# Mutating a nanobody against an Enterococcus oxidoreductase

The target is a short chain dehydrogenase/reductase family oxidoreductase from Enterococcus.

Target sequence: MLKDYIVLITGATSGIGLATTKEFLDQGATVIGIGRNFSRTKDLGENFLPFKCDVTDEEQIKAAVVFAQEKFGRLDSLICNAGSAIVGTVEKC

Starting nanobody, numbered sequentially: QVQLQESGGGLVQTGGSLRLSCKASGRSLSDLAMAWSRQAPGKQREFVASISRFGSTTYYSGSVKGRFTVSRDNAKETVYLQMNDLKPEDSAVYYCAADEEAVFVTSVDDLDYWGRGTQVTVSS

The two are predicted to dock like this:
């Protein structure tokens, strides 16, 4: 169980990113999901926090990290949409 | 349905200041991520600044960072844009925008609600 775990996922709204998002949510984590179209994520509940930004812009990704720190006081994982739950670098997302 | 009403635009000299207001109605401001954009004649709409639904996080375009400050007052259902050190390049119609799904936005693409805009004109 990942209760109180805070995860930021890029490309969270489709494909492997969406599957990863659902897995973390099923385990009780809070997911900050970066995407542009959230139509496929409307039913994911209150622990899914949609964040609209340009993933190729490092400063916008940094804004998401700052948001996690300010709102929750922590960020446990940052996951690039490469189909894994491994923490990736913000510059390469 | 959310309605957004901008005010505070006008004519100002280079180096001057203005404060724009955006009043939200139809829904609590505390449920909305808010952004400011602008559009000059013949130009594409440009992101200016945003503030998270929770009020703790802000983001600014590079062209306004350090000169503009976005803030929110949920009790007054109002978002502000304080614009300092204005330049002729800042002349545009300024729009307030809101998203009811996202907690934070750093782009103006596909936002749910838009105001009518308020004109800002910076003279040389």
């Amino acid at each position: 169980m990942l209760k109180d775990y805070i995860v930021l996922i890029t490309g969270a709204t489709s494909g492997i990113g969406l599957a990863t998002t659902k897995e973390f949510l099923d385990q009780g984590a809070t997911v900050i999901g970066i995407g542009r179209n959230f139509s496929r994520t409307k039913d994911l509940g209150e622990n899914f926090l949609p964040f609209k930004c340009d993933v190729t812009d490092e400063e916008q990704i940094k804004a998401a990290v700052v948001f996690a720190q300010e709102k929750f006081g922590r960020l446990d994982s940052l996951i690039c949409n490469a189909g894994s739950a491994i923490v990736g670098t913000v510059e390469k997302c | 349905q959310v309605q957004l009403q901008e005010s505070g635009g006008g004519l100002v000299q280079t180096g001057g200041s203005l404060r724009l207001s955006c009043k939200a109605s139809g829904r609590s401001l505390s449920d909305l991520a808010m952004a400011w954009s602008r559009q000059a004649p013949g130009k594409q709409r440009e992101f200016v600044a945003s503030i998270s639904r929770f009020g703790s996080t802000t983001y600014y375009s590079g062209s306004v960072k350090g000169r503009f400050t976005v803030s929110r007052d949920n009790a007054k259902e109002t978002v502000y844009l304080q614009m300092n050190d204005l330049k002729p390049e800042d002349s545009a119609v300024y729009y307030c925008a809101a998203d009811e799904e996202a907690v934070f936005v750093t782009s103006v693409d596909d936002l749910d609600y838009w105001g009518r805009g308020t004109q800002v004109t910076v003279s040389s």

Every structure and effect described here comes from computer prediction, without laboratory measurement.

## A102W and V103I

In the binder's CDR3, Ala102 rests against target Pro50 and Lys52. Binder Val103 touches target Leu49 and Phe67 and forms a backbone hydrogen bond with Pro50.

The prediction for this pair is greatly impaired binding, with no reliable placement on the target. Tryptophan may be too bulky for the space alanine fills, though either mutation could contribute. The starting design remains the baseline.

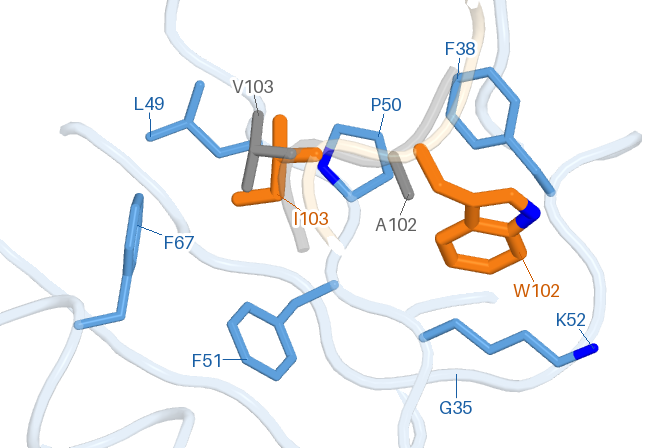
A102W and V103I near target Leu49, Pro50, Lys52 and Phe67, with old side chains gray, new ones orange and target residues blue. These views use one predicted model apiece and draw its polar contacts as dashes; the text follows the consensus of the predictions, so the two can differ.

## F104K and T106N

Both CDR3 residues touch target Phe51 and pair their backbones with target Lys52. Binder Thr106 also hydrogen-bonds to target Gln60.

Relative to the baseline, this candidate is expected to bind far worse, and its position becomes uncertain. Lysine replaces an aromatic ring with a charge, while asparagine alters the hydrogen-bond geometry. Either could unsettle the loop, and neither is kept.

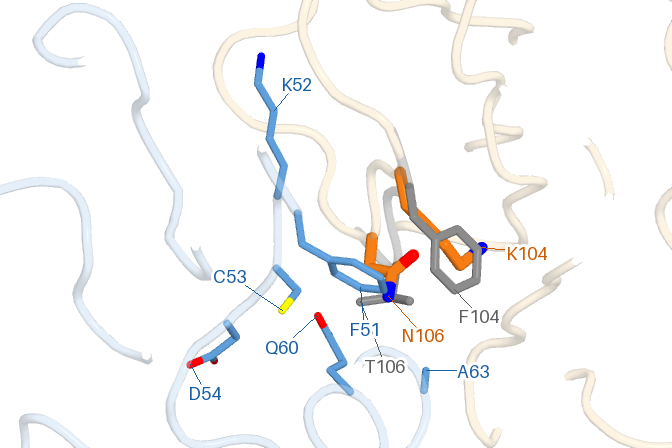
F104K and T106N beside target Phe51, Lys52 and Gln60.

## D31L

Binder Asp31, in CDR1, has no persistent contact with the target.

Applied to this binder, D31L is predicted to be roughly neutral. Leucine finds no lasting partner either, which probably explains the indifference. Asp31 stays.

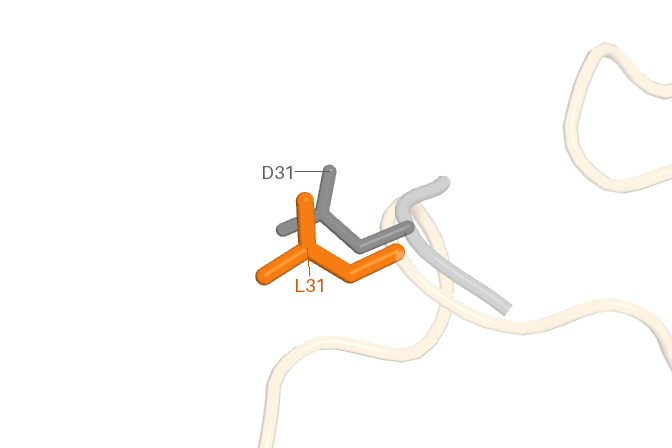
D31L, with no target residue near enough to be drawn.

## S56K

Binder Ser56, in CDR2, only grazes target Glu70.

For S56K, predicted binding is essentially level. Despite the opposite charges, lysine also just brushes Glu70 and forms no salt bridge. The baseline is unchanged.

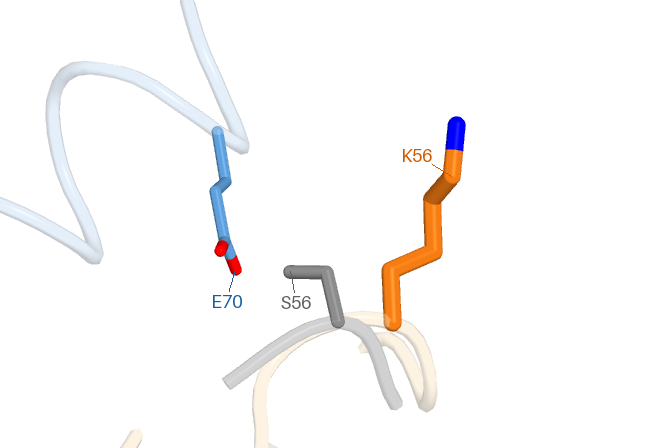
S56K next to target Glu70.

## S52T and Y59K

In CDR2, binder Ser52 lies against target Phe67, and binder Tyr59 covers the helical target residues Glu59, Gln60 and Ala63.

The model predicts severely impaired binding and finds no dependable arrangement of the complex. Threonine's extra methyl may crowd Phe67, or lysine may be a poor substitute for tyrosine's flat ring. Both mutations are dropped.

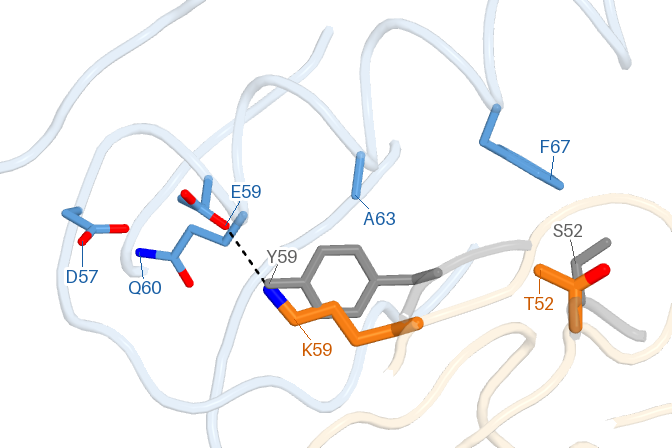
S52T and Y59K near target Glu59, Gln60, Ala63 and Phe67.

## S56L and V103I

This candidate enlarges binder Ser56, at the margin near target Glu70, and binder Val103, which touches target Leu49 and Phe67.

The combination is expected to be detrimental to binding relative to the baseline. Leu56 reaches target Glu70 and Lys71, Ile103 adds target Phe51, and binder Phe104 gains target Ala63, but binder Thr57 loses its hydrogen bond to Glu70. The contacts do not clearly explain the decline. Both candidates containing V103I fare poorly, although neither isolates it. The pair is discarded.

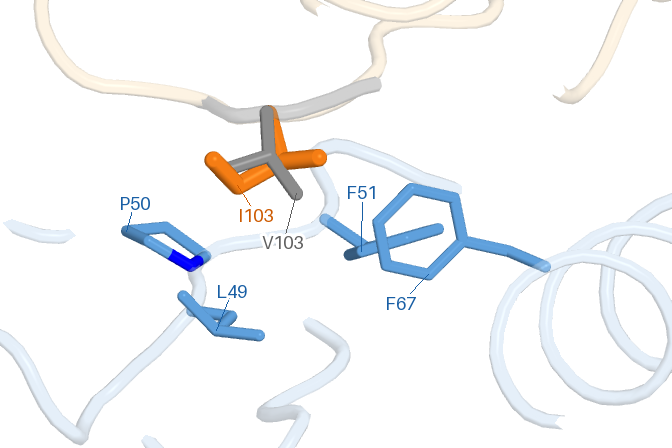
V103I among target Leu49, Pro50, Phe51 and Phe67.

## S56G and F104P

Binder Ser56 hardly meets the target, whereas binder Phe104 contacts target Phe51 and bonds to the backbone of target Lys52.

These mutations are predicted to be highly detrimental, leaving the binding mode unresolved. Proline lacks both the aromatic ring and the amide hydrogen used in backbone pairing. That makes it the likelier cause, though glycine's flexibility may contribute. Neither is retained.

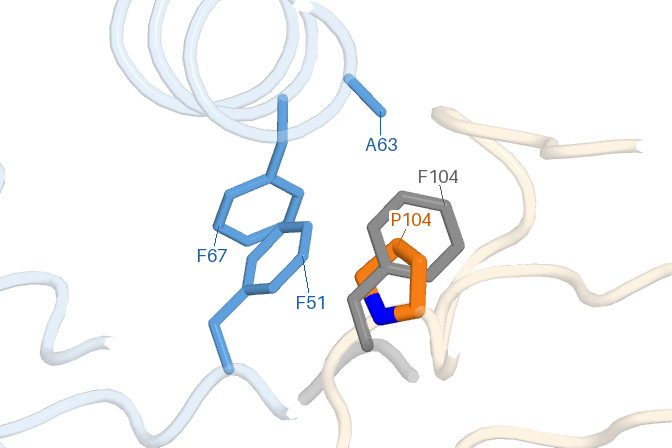
F104P, laid onto the baseline's pose, near target Phe51, Ala63 and Phe67.

## S52K

Binder Ser52 sets a small side chain against target Phe67.

With S52K, predicted binding moves downward, and the model cannot place the binder with confidence. A long, charged side chain probably fits badly here, close to the aromatic ring and to the target's positive Lys71. Serine stays.

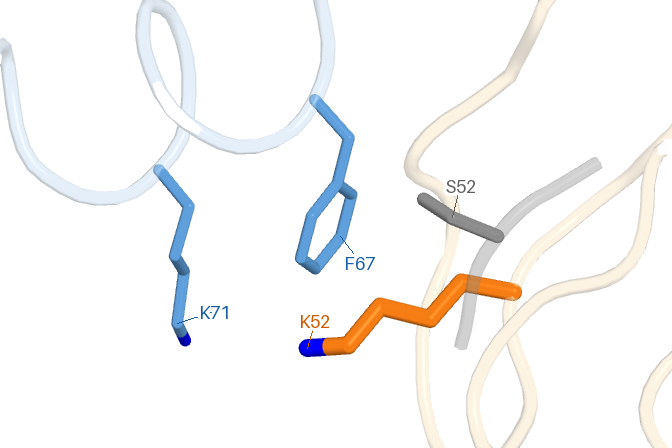
S52K facing target Phe67 and Lys71.

## F54G

Binder Phe54, in CDR2, leans on target Phe67 and Lys71.

The computed result is nearly unaltered binding. Glycine makes no sustained contact, and binder Ala102 loses its contact with target Pro50. The ring therefore seems to contribute little, despite touching the target. The baseline keeps Phe54.

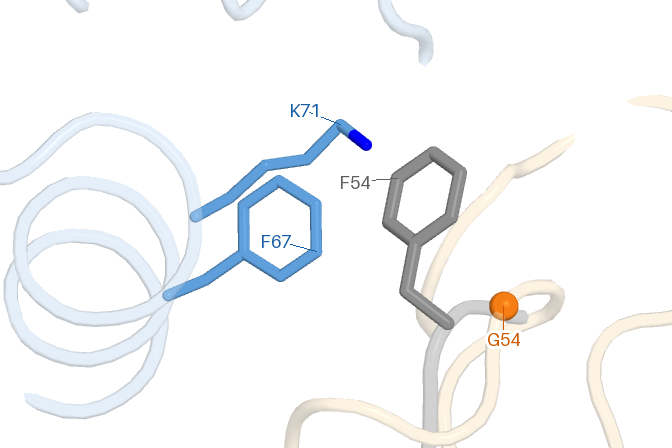
F54G beside target Phe67 and Lys71.

## S56I and E101G

Binder Ser56 skims target Glu70. In CDR3, binder Glu101 makes only marginal contact with target Phe38, Lys42 and Pro50.

Relative to the baseline, the pair is expected to be beneficial for binding. Ile56 sits against target Phe67, Glu70 and Lys71, while Gly101 just brushes Pro50. Binder Thr57 gains target Ala63, binder Tyr59 hydrogen-bonds to target Gln60, and the binder's framework Lys65 forms a salt bridge with target Glu59. Lost are the Thr57 bond to Glu70, binder Ser52's contact with Phe67 and binder Asp99's packing against target Lys52.

Isoleucine may cover the helix better, or glycine may let CDR3 settle; their contributions cannot be separated. Both enter the new baseline.

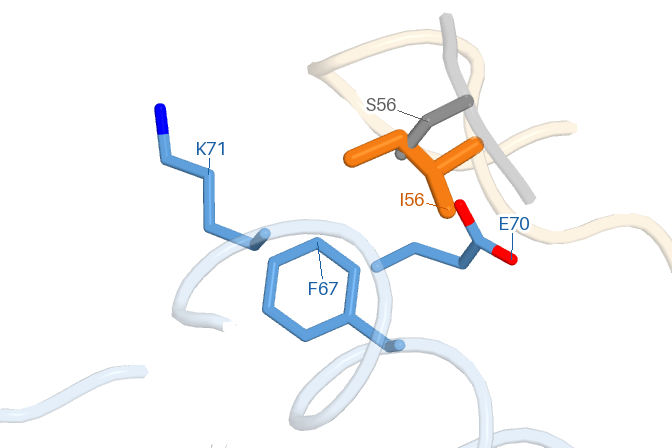
S56I against target Phe67, Glu70 and Lys71.

## A102S

The methyl group of binder Ala102 lies against target Pro50 and Lys52.

Applied to this binder, A102S is predicted to weaken binding. Serine keeps both partners. Binder Phe104 loses target Cys53 and Ala63, while binder Thr106 gains Cys53 and binder Ser52 regains target Phe67. A hydroxyl may suit this largely nonpolar spot poorly and shift the loop. Alanine is retained.

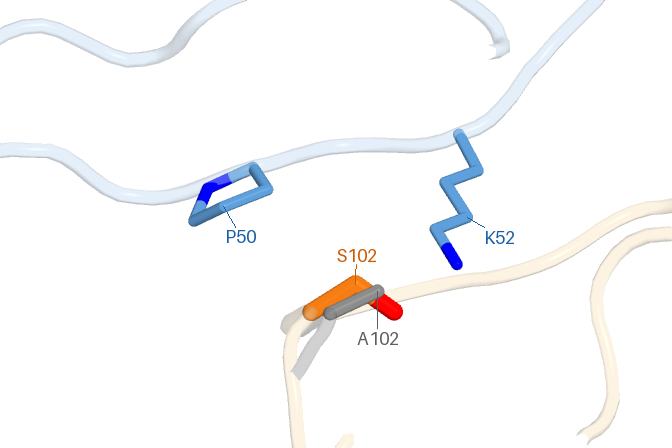
A102S beside target Pro50 and Lys52.

## Y59E

Binder Tyr59 now hydrogen-bonds to target Asp57 and Gln60 and lies against target Glu59 and Gln60.

For Y59E, the predicted direction is sharply downward, with no trustworthy pose. Glutamate removes the ring and hydroxyl and brings negative charge toward two acidic target residues. Since the earlier candidate with lysine here also fared badly, tyrosine's shape may matter as well as charge. It stays.

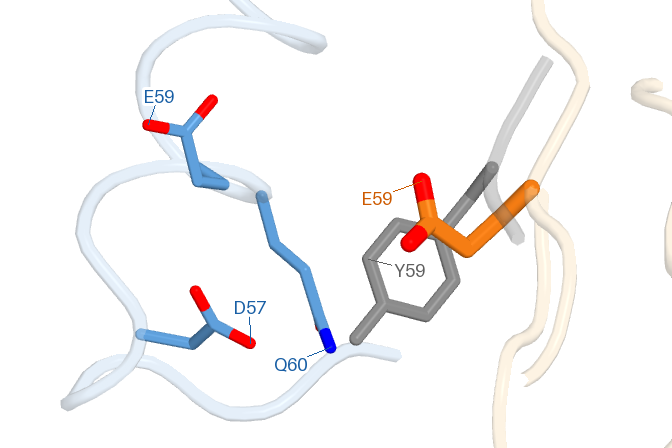
Y59E near target Asp57, Glu59 and Gln60.

## F104Y and D110F

Binder Phe104 now nestles among target Phe51, Cys53 and Ala63. Binder Asp110, also in CDR3, forms a salt bridge with target Arg36 and touches target Lys52.

The model predicts impaired binding. Tyr104 keeps the same contacts, and Phe110 rests on Arg36 and Lys52 without the salt bridge. Binder Thr106 loses hydrogen bonds to Arg36 and the Lys52 backbone, and binder Ala102 loses target Pro50. Either the added hydroxyl in nonpolar surroundings or the missing charge could be responsible. Neither mutation is kept.

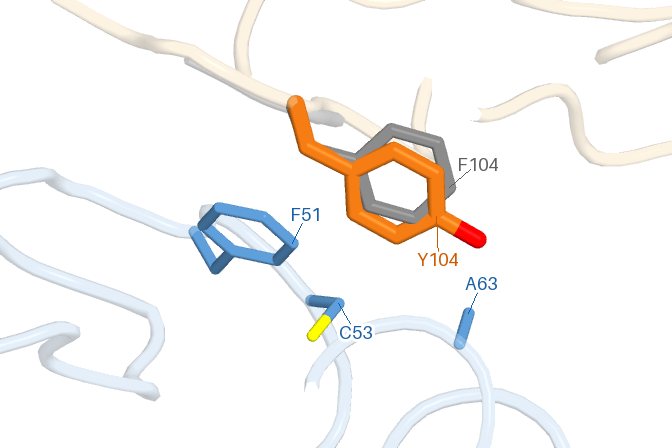
F104Y among target Phe51, Cys53 and Ala63.

## T57V

Binder Thr57, in CDR2, touches target Ala63 and Phe67 and no longer hydrogen-bonds to Glu70.

The T57V candidate is predicted to bind better than the baseline. Valine keeps both contacts and adds target Val66. Exchanging a hydroxyl for a methyl preserves the shape while probably matching this hydrophobic helix face more closely. This candidate becomes the baseline.

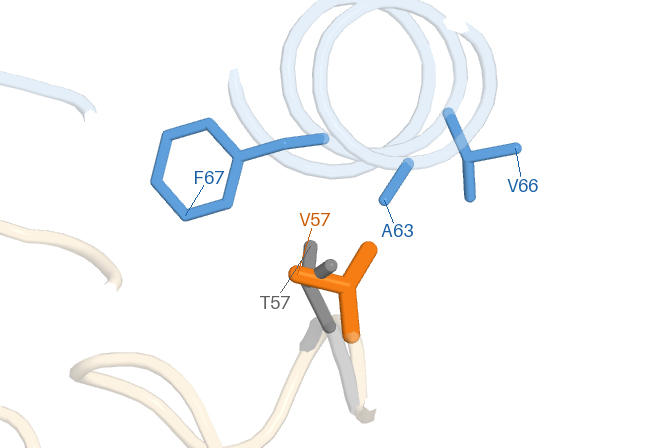
T57V against target Ala63, Val66 and Phe67.

## V57W

Binder Val57 fits against target Ala63, Val66 and Phe67.

In this binder, V57W is predicted to be strongly detrimental, and no convincing complex emerges. Tryptophan is also hydrophobic, but its double ring probably exceeds the space that threonine and valine fit. Valine remains.

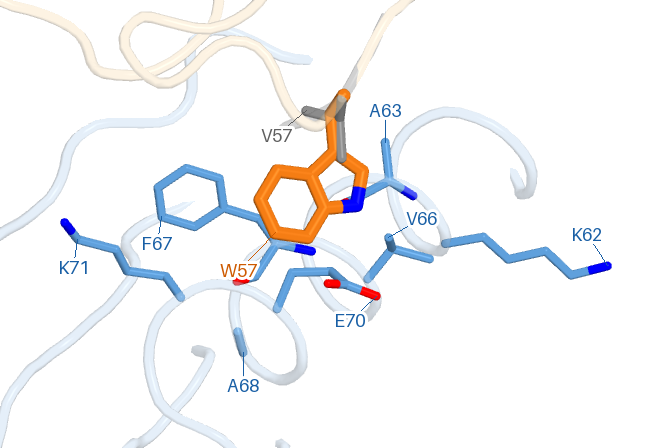
V57W, laid onto the baseline's pose, near target Ala63, Val66 and Phe67.

## D110F

Binder Asp110, which pairs with target Arg36 and touches target Lys52, is now mutated alone.

Predicted binding shows little movement either way. Phe110 lies against Arg36 and makes a backbone hydrogen bond to Lys52. Binder Asp99 regains packing against Lys52, while binder Thr106 loses its bond to Arg36. The salt bridge thus appears replaceable, which points to F104Y in the earlier pair, although the baseline has since changed. Asp110 stays.

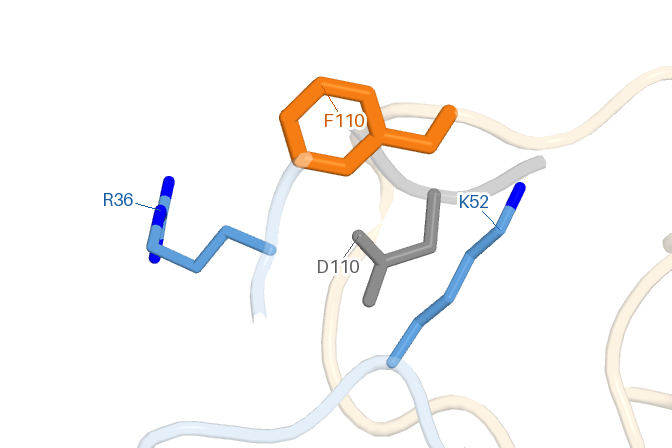
D110F beside target Arg36 and Lys52.

## The resulting design

The best design carries S56I, T57V and E101G. It is predicted to bind far better than the starting nanobody, with moderate confidence in the modelled interface.

Final sequence: QVQLQESGGGLVQTGGSLRLSCKASGRSLSDLAMAWSRQAPGKQREFVASISRFGIVTYYSGSVKGRFTVSRDNAKETVYLQMNDLKPEDSAVYYCAADEGAVFVTSVDDLDYWGRGTQVTVSS

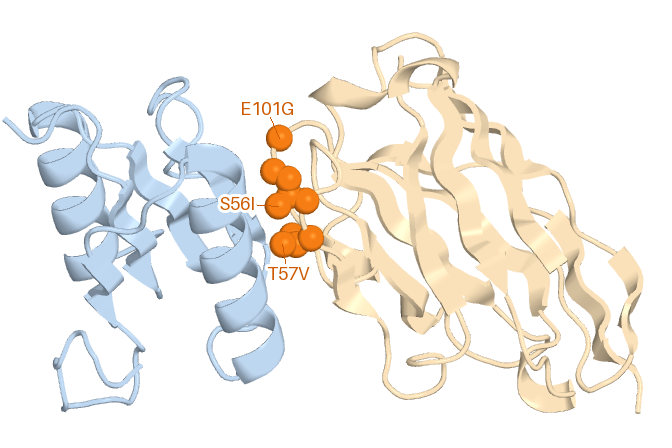
The final complex, with the target pale blue, the binder pale orange and side chains that differ from the start as orange spheres.

## What the target wants from a binder

Along the target strand from Leu49 to Lys52, the predictions favor backbone pairing through binder positions 103, 104 and 106. The preferred side chains are a small nonpolar Ala102, Val103, an aromatic Phe104 and a hydrogen-bonding Thr106, though the last three were only mutated in pairs. Binder Asp99 supplies a salt bridge to target Lys52, whose importance is untested.

On the target helix, they favor compact hydrophobic residues around Ala63, Val66 and Phe67: valine at binder position 57 and isoleucine at 56, the latter supported only together with Gly101. Binder position 52 appears to need a small residue. Binder Tyr59 suits the polar patch of target Asp57, Glu59 and Gln60, with binder Lys65 offering a complementary charge.

The predictions disfavor bulk at binder positions 52 and 57, serine at 102 and glutamate at 59. They probably also disfavor tryptophan at 102 and polar groups or proline at 104. Binder positions 31, 54 and 110 tolerate the single substitutions tried, with no predicted gain.